# Designing a minibinder for a Synechococcales chemotaxis protein

Target sequence: MTQSVSFRITRTAEDVAQMLNALSQRLVKLEQRLESLELQVRQHRSEAETMPAEERQRLDDVDQLLLDCQELLNSTELSSDAASDSAGALSQPSMSESEYEAEAA

Starting binder: SSSSELRRRLKRQLRIVKILEKALEILYDLVKEDPDGPTPEIIEELEELMEEAKDLKKDLEEKLAELDDDDEEEEDN

Predicted complex (target, then binder):
């Protein structure tokens, strides 16, 4: 079986797919660290005796940008159609009657 | 095809990192202009995040370009 150009293209796509997961993890971590850092800055600025209105607008702008990022990130996670939510349907092994046995007895 | 889906996901992640870069720039300017100044740790972390965002953006652009090159070589489809 000789290797052809189509085999290389397929391997490149598989490499990109594996890297996509790693890139996604880096992206989520970046957003979480930025969110945490923004909260620290916001607390620091609100504790100052005076906070210029211009600076407050800048913090609001950051807040808006972070909300946009979160919406895009959630959209990406919703694209997994094969989500395992339909994994069994049998939803409640919520235990046999051991929970309300003390009630009956 | 699967290559088109990967390209779309990469472009979306690239869009997200560009938004994060903008937020980082605004926050960095705020911190640098504050005379009461946050600790040097906050400044260092912001600079680390800005560098990570640049690296991530570069990695995303490289992978997107790899997909584009492969598509142009496959003429038969």
């Amino acid at each position: 079986m000789t290797q052809s150009v189509s085999f290389r293209i397929t391997r490149t796509a598989e490499d990109v797919a594996q890297m996509l997961n790693a890139l996604s993890q880096r992206l989520v971590k970046l957003e979480q660290r930025l969110e945490s850092l923004e909260l620290q800055v916001r607390q620091h600025r609100s504790e100052a005796e005076t906070m210029p209105a211009e600076e407050r607008q800048r913090l609001d702008d950051v807040d808006q940008l972070l909300l946009d990022c979160q919406e895009l990130l959630n959209s990406t996670e919703l694209s997994s159609d094969a989500a395992s939510d339909s994994a069994g349907a049998l939803s409640q092994p919520s235990m046999s009657e051991s929970e309300y046995e003390a009630e009956a007895a | 095809s699967s290559s088109s889906e990967l390209r779309r996901r990469l472009k979306r992640q690239l869009r997200i990192v560009k938004i994060l870069e903008k937020a980082l720039e605004i926050l960095y300017d705020l911190v640098k202009e504050d005379p009461d100044g946050p600790t040097p740790e906050i400044i260092e972390e912001l600079e680390e995040l800005m560098e990570e965002a640049k690296d991530l953006k570069k990695d995303l652009e490289e992978k997107l370009a790899e997909l584009d090159d492969d598509d142009e070589e496959e003429e038969d489809n």

All structures and outcomes here are computed predictions of the interface, not measurements.

## The hydrophobic middle and the loop

The binder's Leu20 touches target Leu30, Glu31 and Cys69, and its Ile42 touches target Leu37. How does L20M+I42M compare with the reference, the best design so far and for now the starting binder?

Prediction: It ranks about level, so the reference stays. Met20 trades target Cys69 for Leu27 and Leu34, while Met42 shifts to target Gln40. Flexible methionine seems able to stand in for both branched side chains.

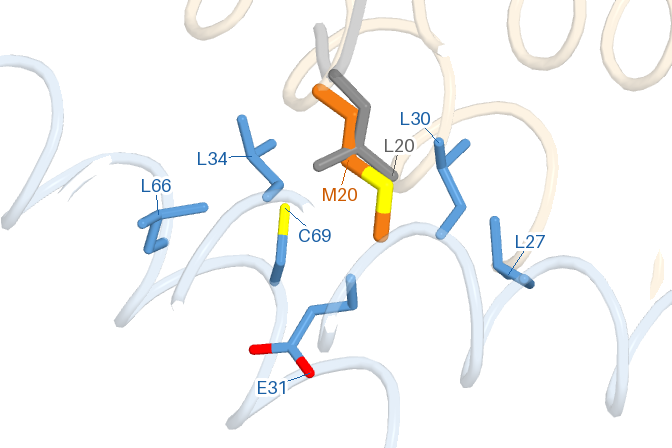
L20M beside target Leu27, Leu30, Glu31 and Leu34, with the old side chain gray, the new one orange and target residues blue. Throughout, dashed lines are the polar contacts of just the one model drawn; a bond that most other predictions lack is treated as absent in the text.

What does D34Y+L56N do, given that binder Asp34 forms a salt bridge with target Arg45 and binder Leu56 lies against target Leu23, Arg26 and Leu27?

Prediction: Modelled binding hardly changes, and neither edit is kept. Tyr34 rests against target Arg45 and Glu55, and Asn56 retains only target Leu23. New polar contacts elsewhere may offset the losses.

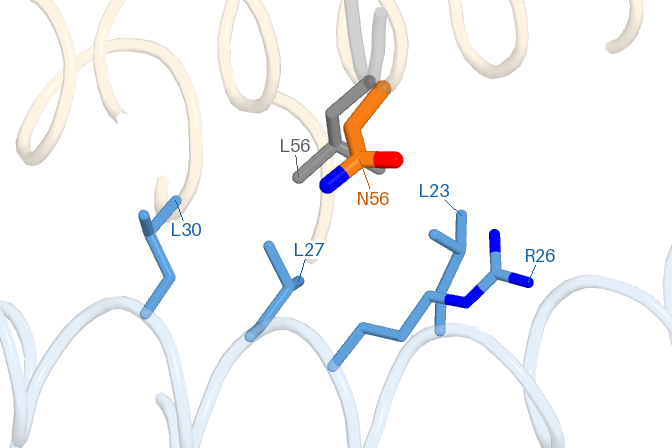
L56N with target Leu23, Arg26, Leu27 and Leu30.

Binder Leu20 meets target Leu30, Glu31 and Cys69, and binder Asp34 pairs with target Arg45. What follows from L20F+D34E?

Prediction: The modelled interaction gets much weaker. Phe20 adds target Leu34, while Glu34 loses the salt bridge and touches target His44. Tyrosine gave up that bridge without harm, so crowding by the rigid ring at 20 is the likelier cause, though neither edit is isolated.

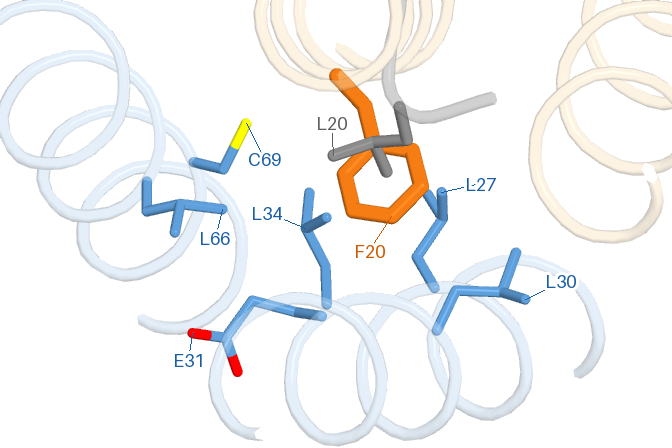
L20F among target Leu30, Glu31, Leu34 and Cys69.

How does L24I+L67F fare, where binder Leu24 touches target Leu34 and binder Leu67 touches target Val16?

Prediction: The design ranks alongside the reference without replacing it. Both new residues keep the same partners, suggesting that these sites accept more than one hydrophobic shape.

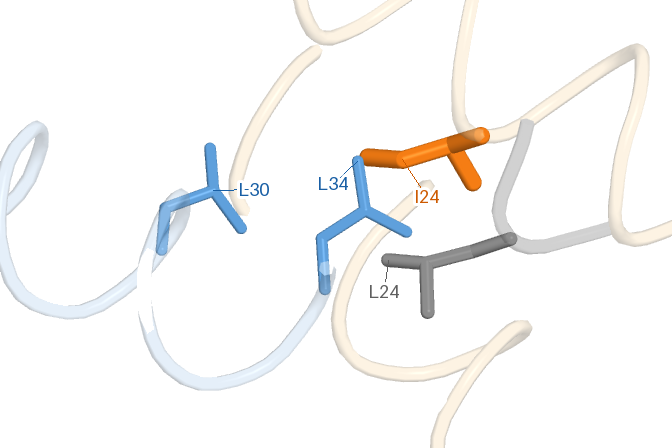
L24I near target Leu30 and Leu34.

## Along the two helices

Binder Ile16 nestles among target Leu27, Cys69, Leu72 and Leu73. What is the effect of I16F?

Prediction: This edit is predicted to impair binding and is dropped. Phe16 keeps those neighbours and reaches target Glu31 and Leu78. The ring probably fits poorly in a space suited to a smaller side chain, despite touching more.

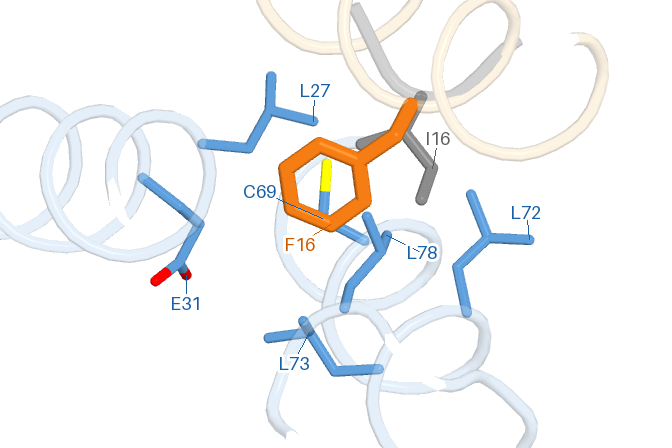
I16F, with the old binder laid onto the new pose, among target Leu27, Glu31, Cys69, Leu72, Leu73 and Leu78.

Binder Leu56 contacts target Leu23, Arg26 and Leu27, and binder Asp59 pairs with that same arginine. What about L56N+D59E?

Prediction: The ranking is essentially unchanged, as is the reference. Glu59 preserves the salt bridge, and Asn56 again touches only target Leu23, so leucine's wider contacts appear dispensable.

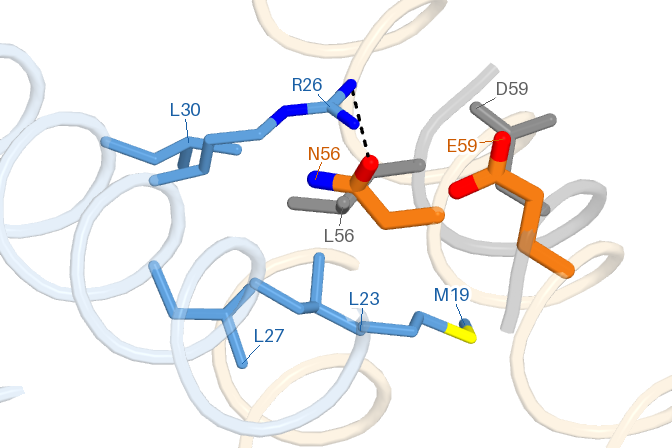
L56N+D59E with target Met19, Leu23, Arg26 and Leu27.

What happens with I16L+L27H, when binder Ile16 sits against target Leu27, Cys69, Leu72 and Leu73, and binder Leu27 against target Glu38 and Val41?

Prediction: The design ranks far lower. The model cannot place the binder reliably, so there are no new contacts to interpret. Burying a polar histidine could be costly, but the changed branching at 16 may also matter.

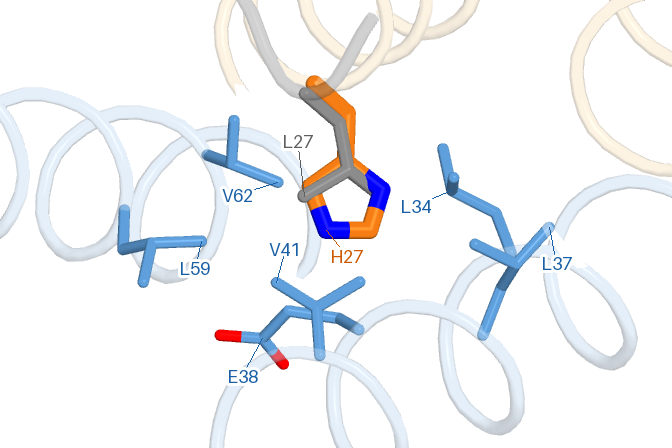
L27H with target Leu34, Leu37, Glu38 and Val41.

Binder Arg9 leans on target Leu20, and binder Leu49 on target Leu30, Arg33 and Leu34. Where does R9A+L49R rank?

Prediction: About even with the reference, which stands. Ala9 still touches target Leu20, and Arg49 keeps target Leu30 and Arg33. Arginine's hydrocarbon stem may partly substitute for leucine.

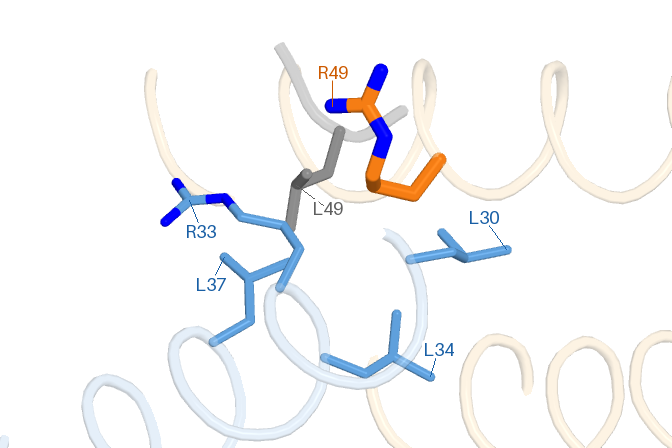
L49R beside target Leu30, Arg33, Leu34 and Leu37.

What comes of R12Q+A23R, given that binder Arg12 hydrogen-bonds to target Ser75 and binder Ala23 touches target Leu65?

Prediction: The pair is predicted to diminish binding and is discarded. Gln12 only grazes target Leu72 and Thr76. Arg23 forms salt bridges with target Glu31 and Glu38 but lodges among target Leu34, Leu65, Leu66 and Cys69. Burying a large charged group may cost more than the bridges repay, though R12Q could contribute.

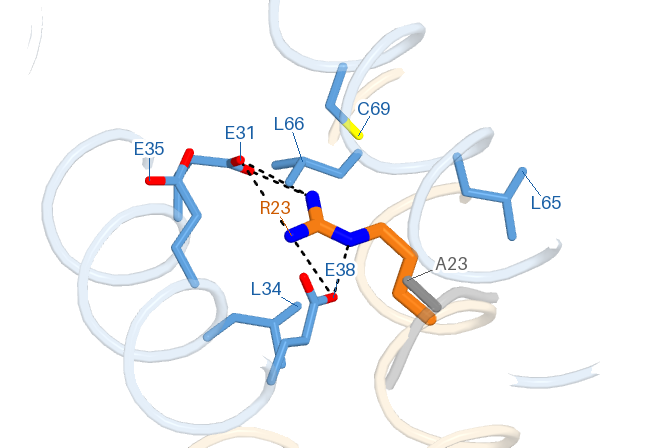
A23R among target Glu31, Leu34, Glu38, Leu65, Leu66 and Cys69.

## Around the target's Leu20 to Leu30

Binder Gln13 touches target Leu27, and binder Asp59 forms a salt bridge with target Arg26. How does Q13R+D59Q compare?

Prediction: The modelled interaction gets stronger, and this design becomes the reference. Arg13 lies along target Leu20, Leu27 and Thr76 and hydrogen-bonds to target Ser24. Gln59 touches target Leu23, while binder Asp55 now pairs with target Arg26. Arginine's long stem and polar tip plausibly suit this mixed surface, but the credit cannot be divided between the edits.

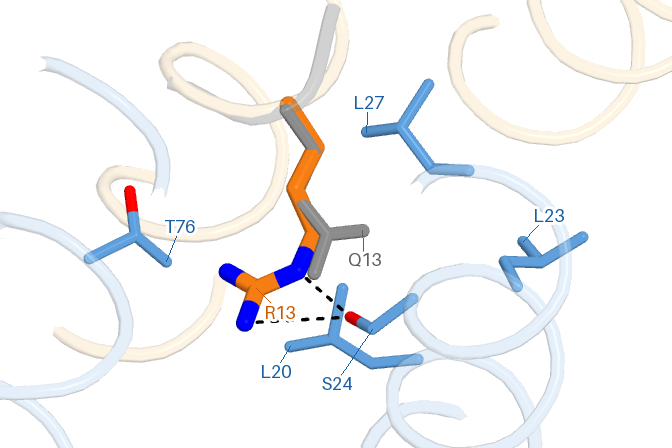
Q13R with target Leu20, Leu23, Ser24, Leu27 and Thr76.

Binder Arg9 rests on target Leu20, and binder Leu60 on target Leu23. What does R9M+L60V change?

Prediction: Little in the ranking, so neither edit carries forward. Both contacts persist. As with alanine earlier, position 9 seems not to need its charge.

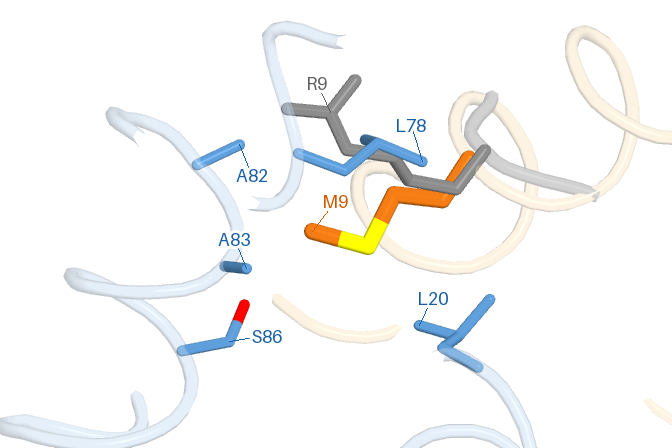
R9M, with the old binder laid onto the new pose, shown with target Leu20, Leu78 and Ala82.

What about L20W+L56Y, with binder Leu20 against target Leu30, Glu31 and Cys69, and binder Leu56 against target Leu23, Arg26, Leu27 and Leu30?

Prediction: Modelled binding weakens sharply. Trp20 hydrogen-bonds to target Glu31 and Tyr56 to target Arg26, but binder Ile16 and Val17 lose target Leu27. The rings may wedge the helices apart. This echoes the design containing Phe20, although Tyr56 may share the blame.

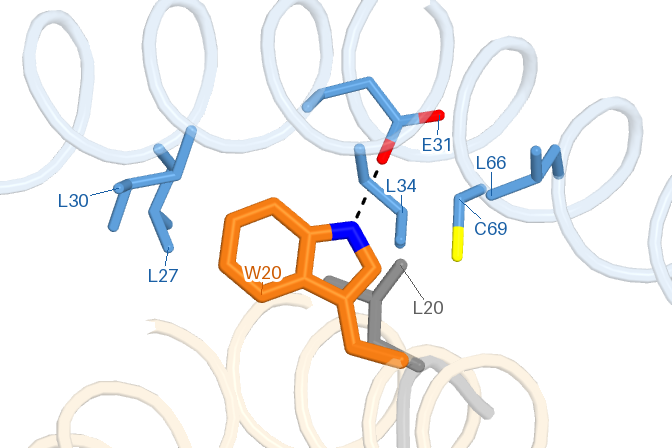
L20W among target Leu27, Leu30, Glu31, Leu34 and Cys69.

## The loop and its flanking helices

Binder Pro38, in the loop, only brushes target His44. What does P38E do?

Prediction: It is predicted to improve binding and joins the reference. Glu38 touches target Val41, hydrogen-bonds to target His44 and forms a salt bridge with target Arg45. This edit acts alone, and the gain probably comes from an acid reaching a basic patch that proline could not engage.

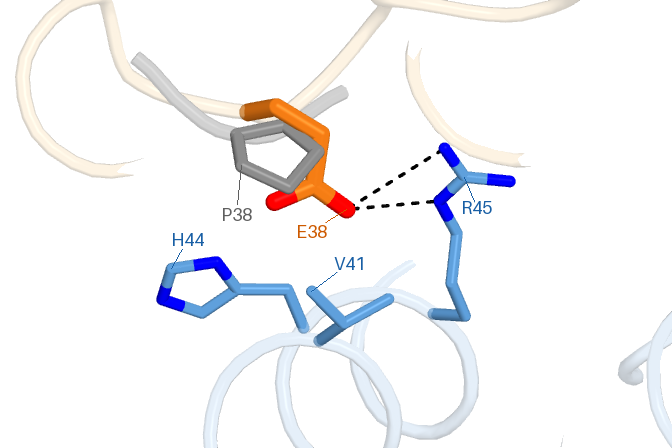
P38E facing target Val41, His44 and Arg45.

Binder Glu5 has no consistent target partner, whereas binder Ile16 touches target Leu27, Cys69, Leu72 and Leu73. How does E5A+I16V fare?

Prediction: It ranks about the same and is not adopted. Ala5 stays uninvolved, and Val16 keeps all of isoleucine's partners. A slightly smaller branched residue appears to fit where phenylalanine was unfavorable.

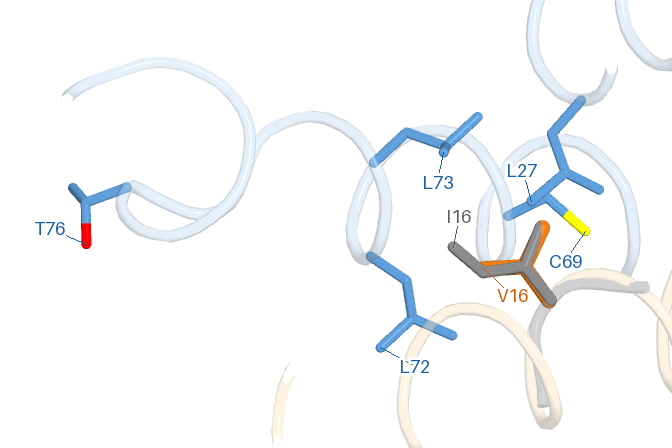
I16V among target Leu27, Cys69, Leu72 and Leu73.

Binder Leu56 lies against target Leu23, Arg26 and Leu27. What is the effect of L56I?

Prediction: Modelled binding holds steady, and leucine stays. Ile56 meets the same residues, consistent with the tolerance this site showed for asparagine.

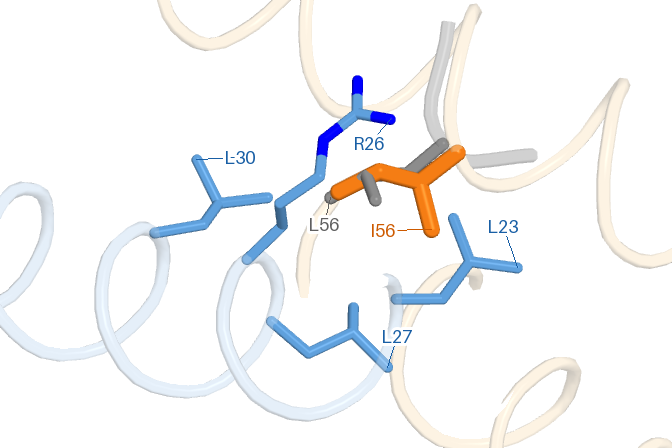
L56I with target Leu23, Arg26, Leu27 and Leu30.

Binder Ile16 contacts target Leu27, Cys69, Leu72 and Leu73, and binder Glu38 engages target Val41, His44 and Arg45. Where does I16Y+E38H rank?

Prediction: Far below the reference. Tyr16 hydrogen-bonds to target Glu31 and reaches target Leu78 but loses Leu73. His38 touches target Val41 and His44 without glutamate's polar bonds. Both edits probably hurt, given the earlier results for Phe16 and Glu38.

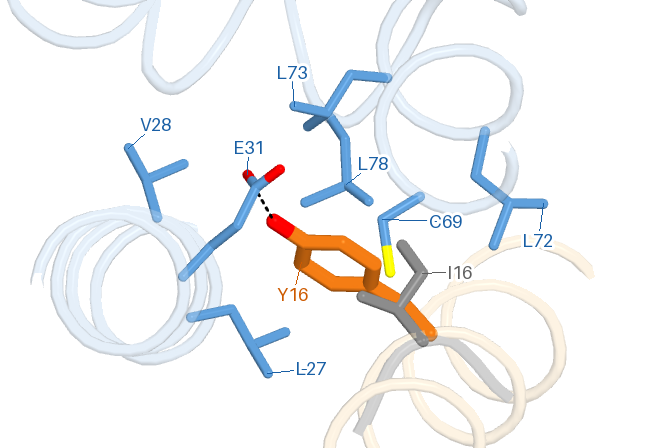
I16Y among target Leu27, Glu31, Cys69, Leu72, Leu73 and Leu78.

## The edges of the interface

What results from S2I+I42Q, where binder Ser2 skims target Ala13 and binder Ile42 touches target Leu37?

Prediction: The design ranks level with the reference, which is retained. Ile2 remains peripheral. Gln42 keeps target Leu37 and adds a hydrogen bond to target Gln40, perhaps merely compensating for its lower hydrophobicity.

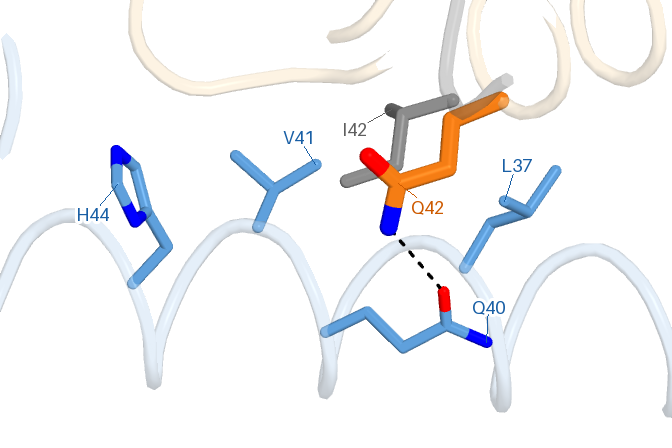
I42Q near target Leu37, Gln40, Val41 and His44.

Binder Ser2 makes only glancing contact with target Ala13. What does S2I do alone?

Prediction: The ranking scarcely moves, and serine stays. Ile2 also just grazes target Ala13, so the helix tip probably buries too little surface to matter.

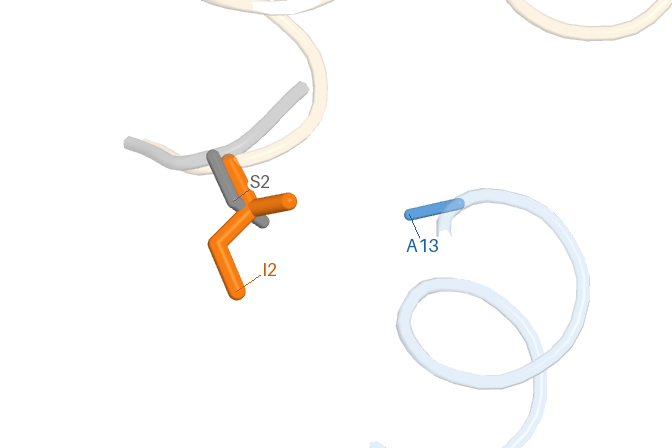
S2I near target Ala13.

Binder Glu45 forms a salt bridge with target Arg33 and touches target Leu37. How does E45M compare?

Prediction: The modelled interaction is about as strong, and the reference stands. Met45 keeps the leucine contact but loses the bridge, which may be redundant because binder Glu48 also pairs with target Arg33.

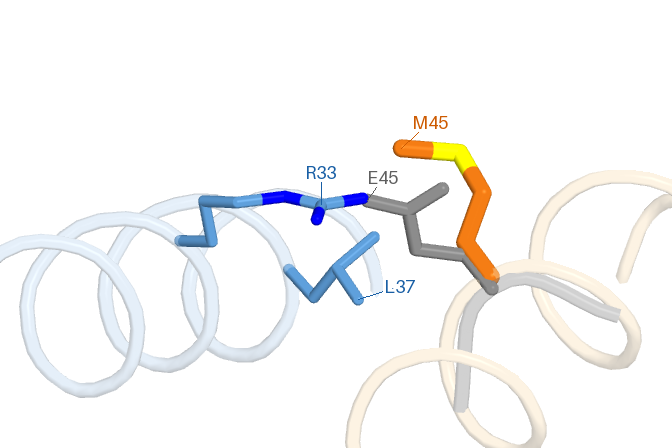
E45M beside target Arg33 and Leu37.

## What this target wants from a binder

The best design carries Q13R+P38E+D59Q and ranks above the start, with a confidently predicted interface.

Final binder: SSSSELRRRLKRRLRIVKILEKALEILYDLVKEDPDGETPEIIEELEELMEEAKDLKKQLEEKLAELDDDDEEEEDN

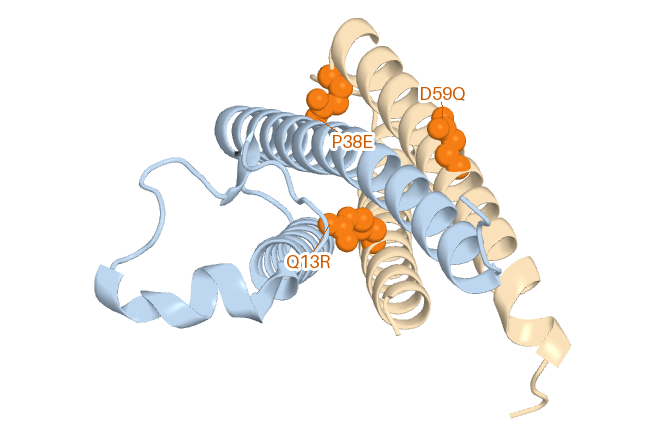
The whole final complex, with the target pale blue, the binder pale orange and side chains that differ from the start as orange spheres.

The predictions favor a hydrophobic core of modestly sized side chains. Binder position 16 suits isoleucine or valine against target Leu27, Cys69, Leu72 and Leu73, and position 20 suits leucine or methionine near target Leu30. Binder Ala23 and Leu27 are best left alone, though their replacements were tried only in pairs.

Around that core, the predictions favor polar residues matched to the target: glutamate at binder position 38 for target His44 and Arg45, and arginine at 13, reaching target Ser24, together with glutamine at 59. Binder positions 2, 5, 9, 24, 42, 45, 49, 60 and 67 tolerate the substitutions tried, and 56 accepts isoleucine or asparagine.

The predictions disfavor aromatic rings at binder positions 16 and 20 and, less certainly, arginine at 23 or histidine at 27 or 38. Extra hydrogen bonds or salt bridges do not rescue the modelled binding of designs that put bulky residues in the core.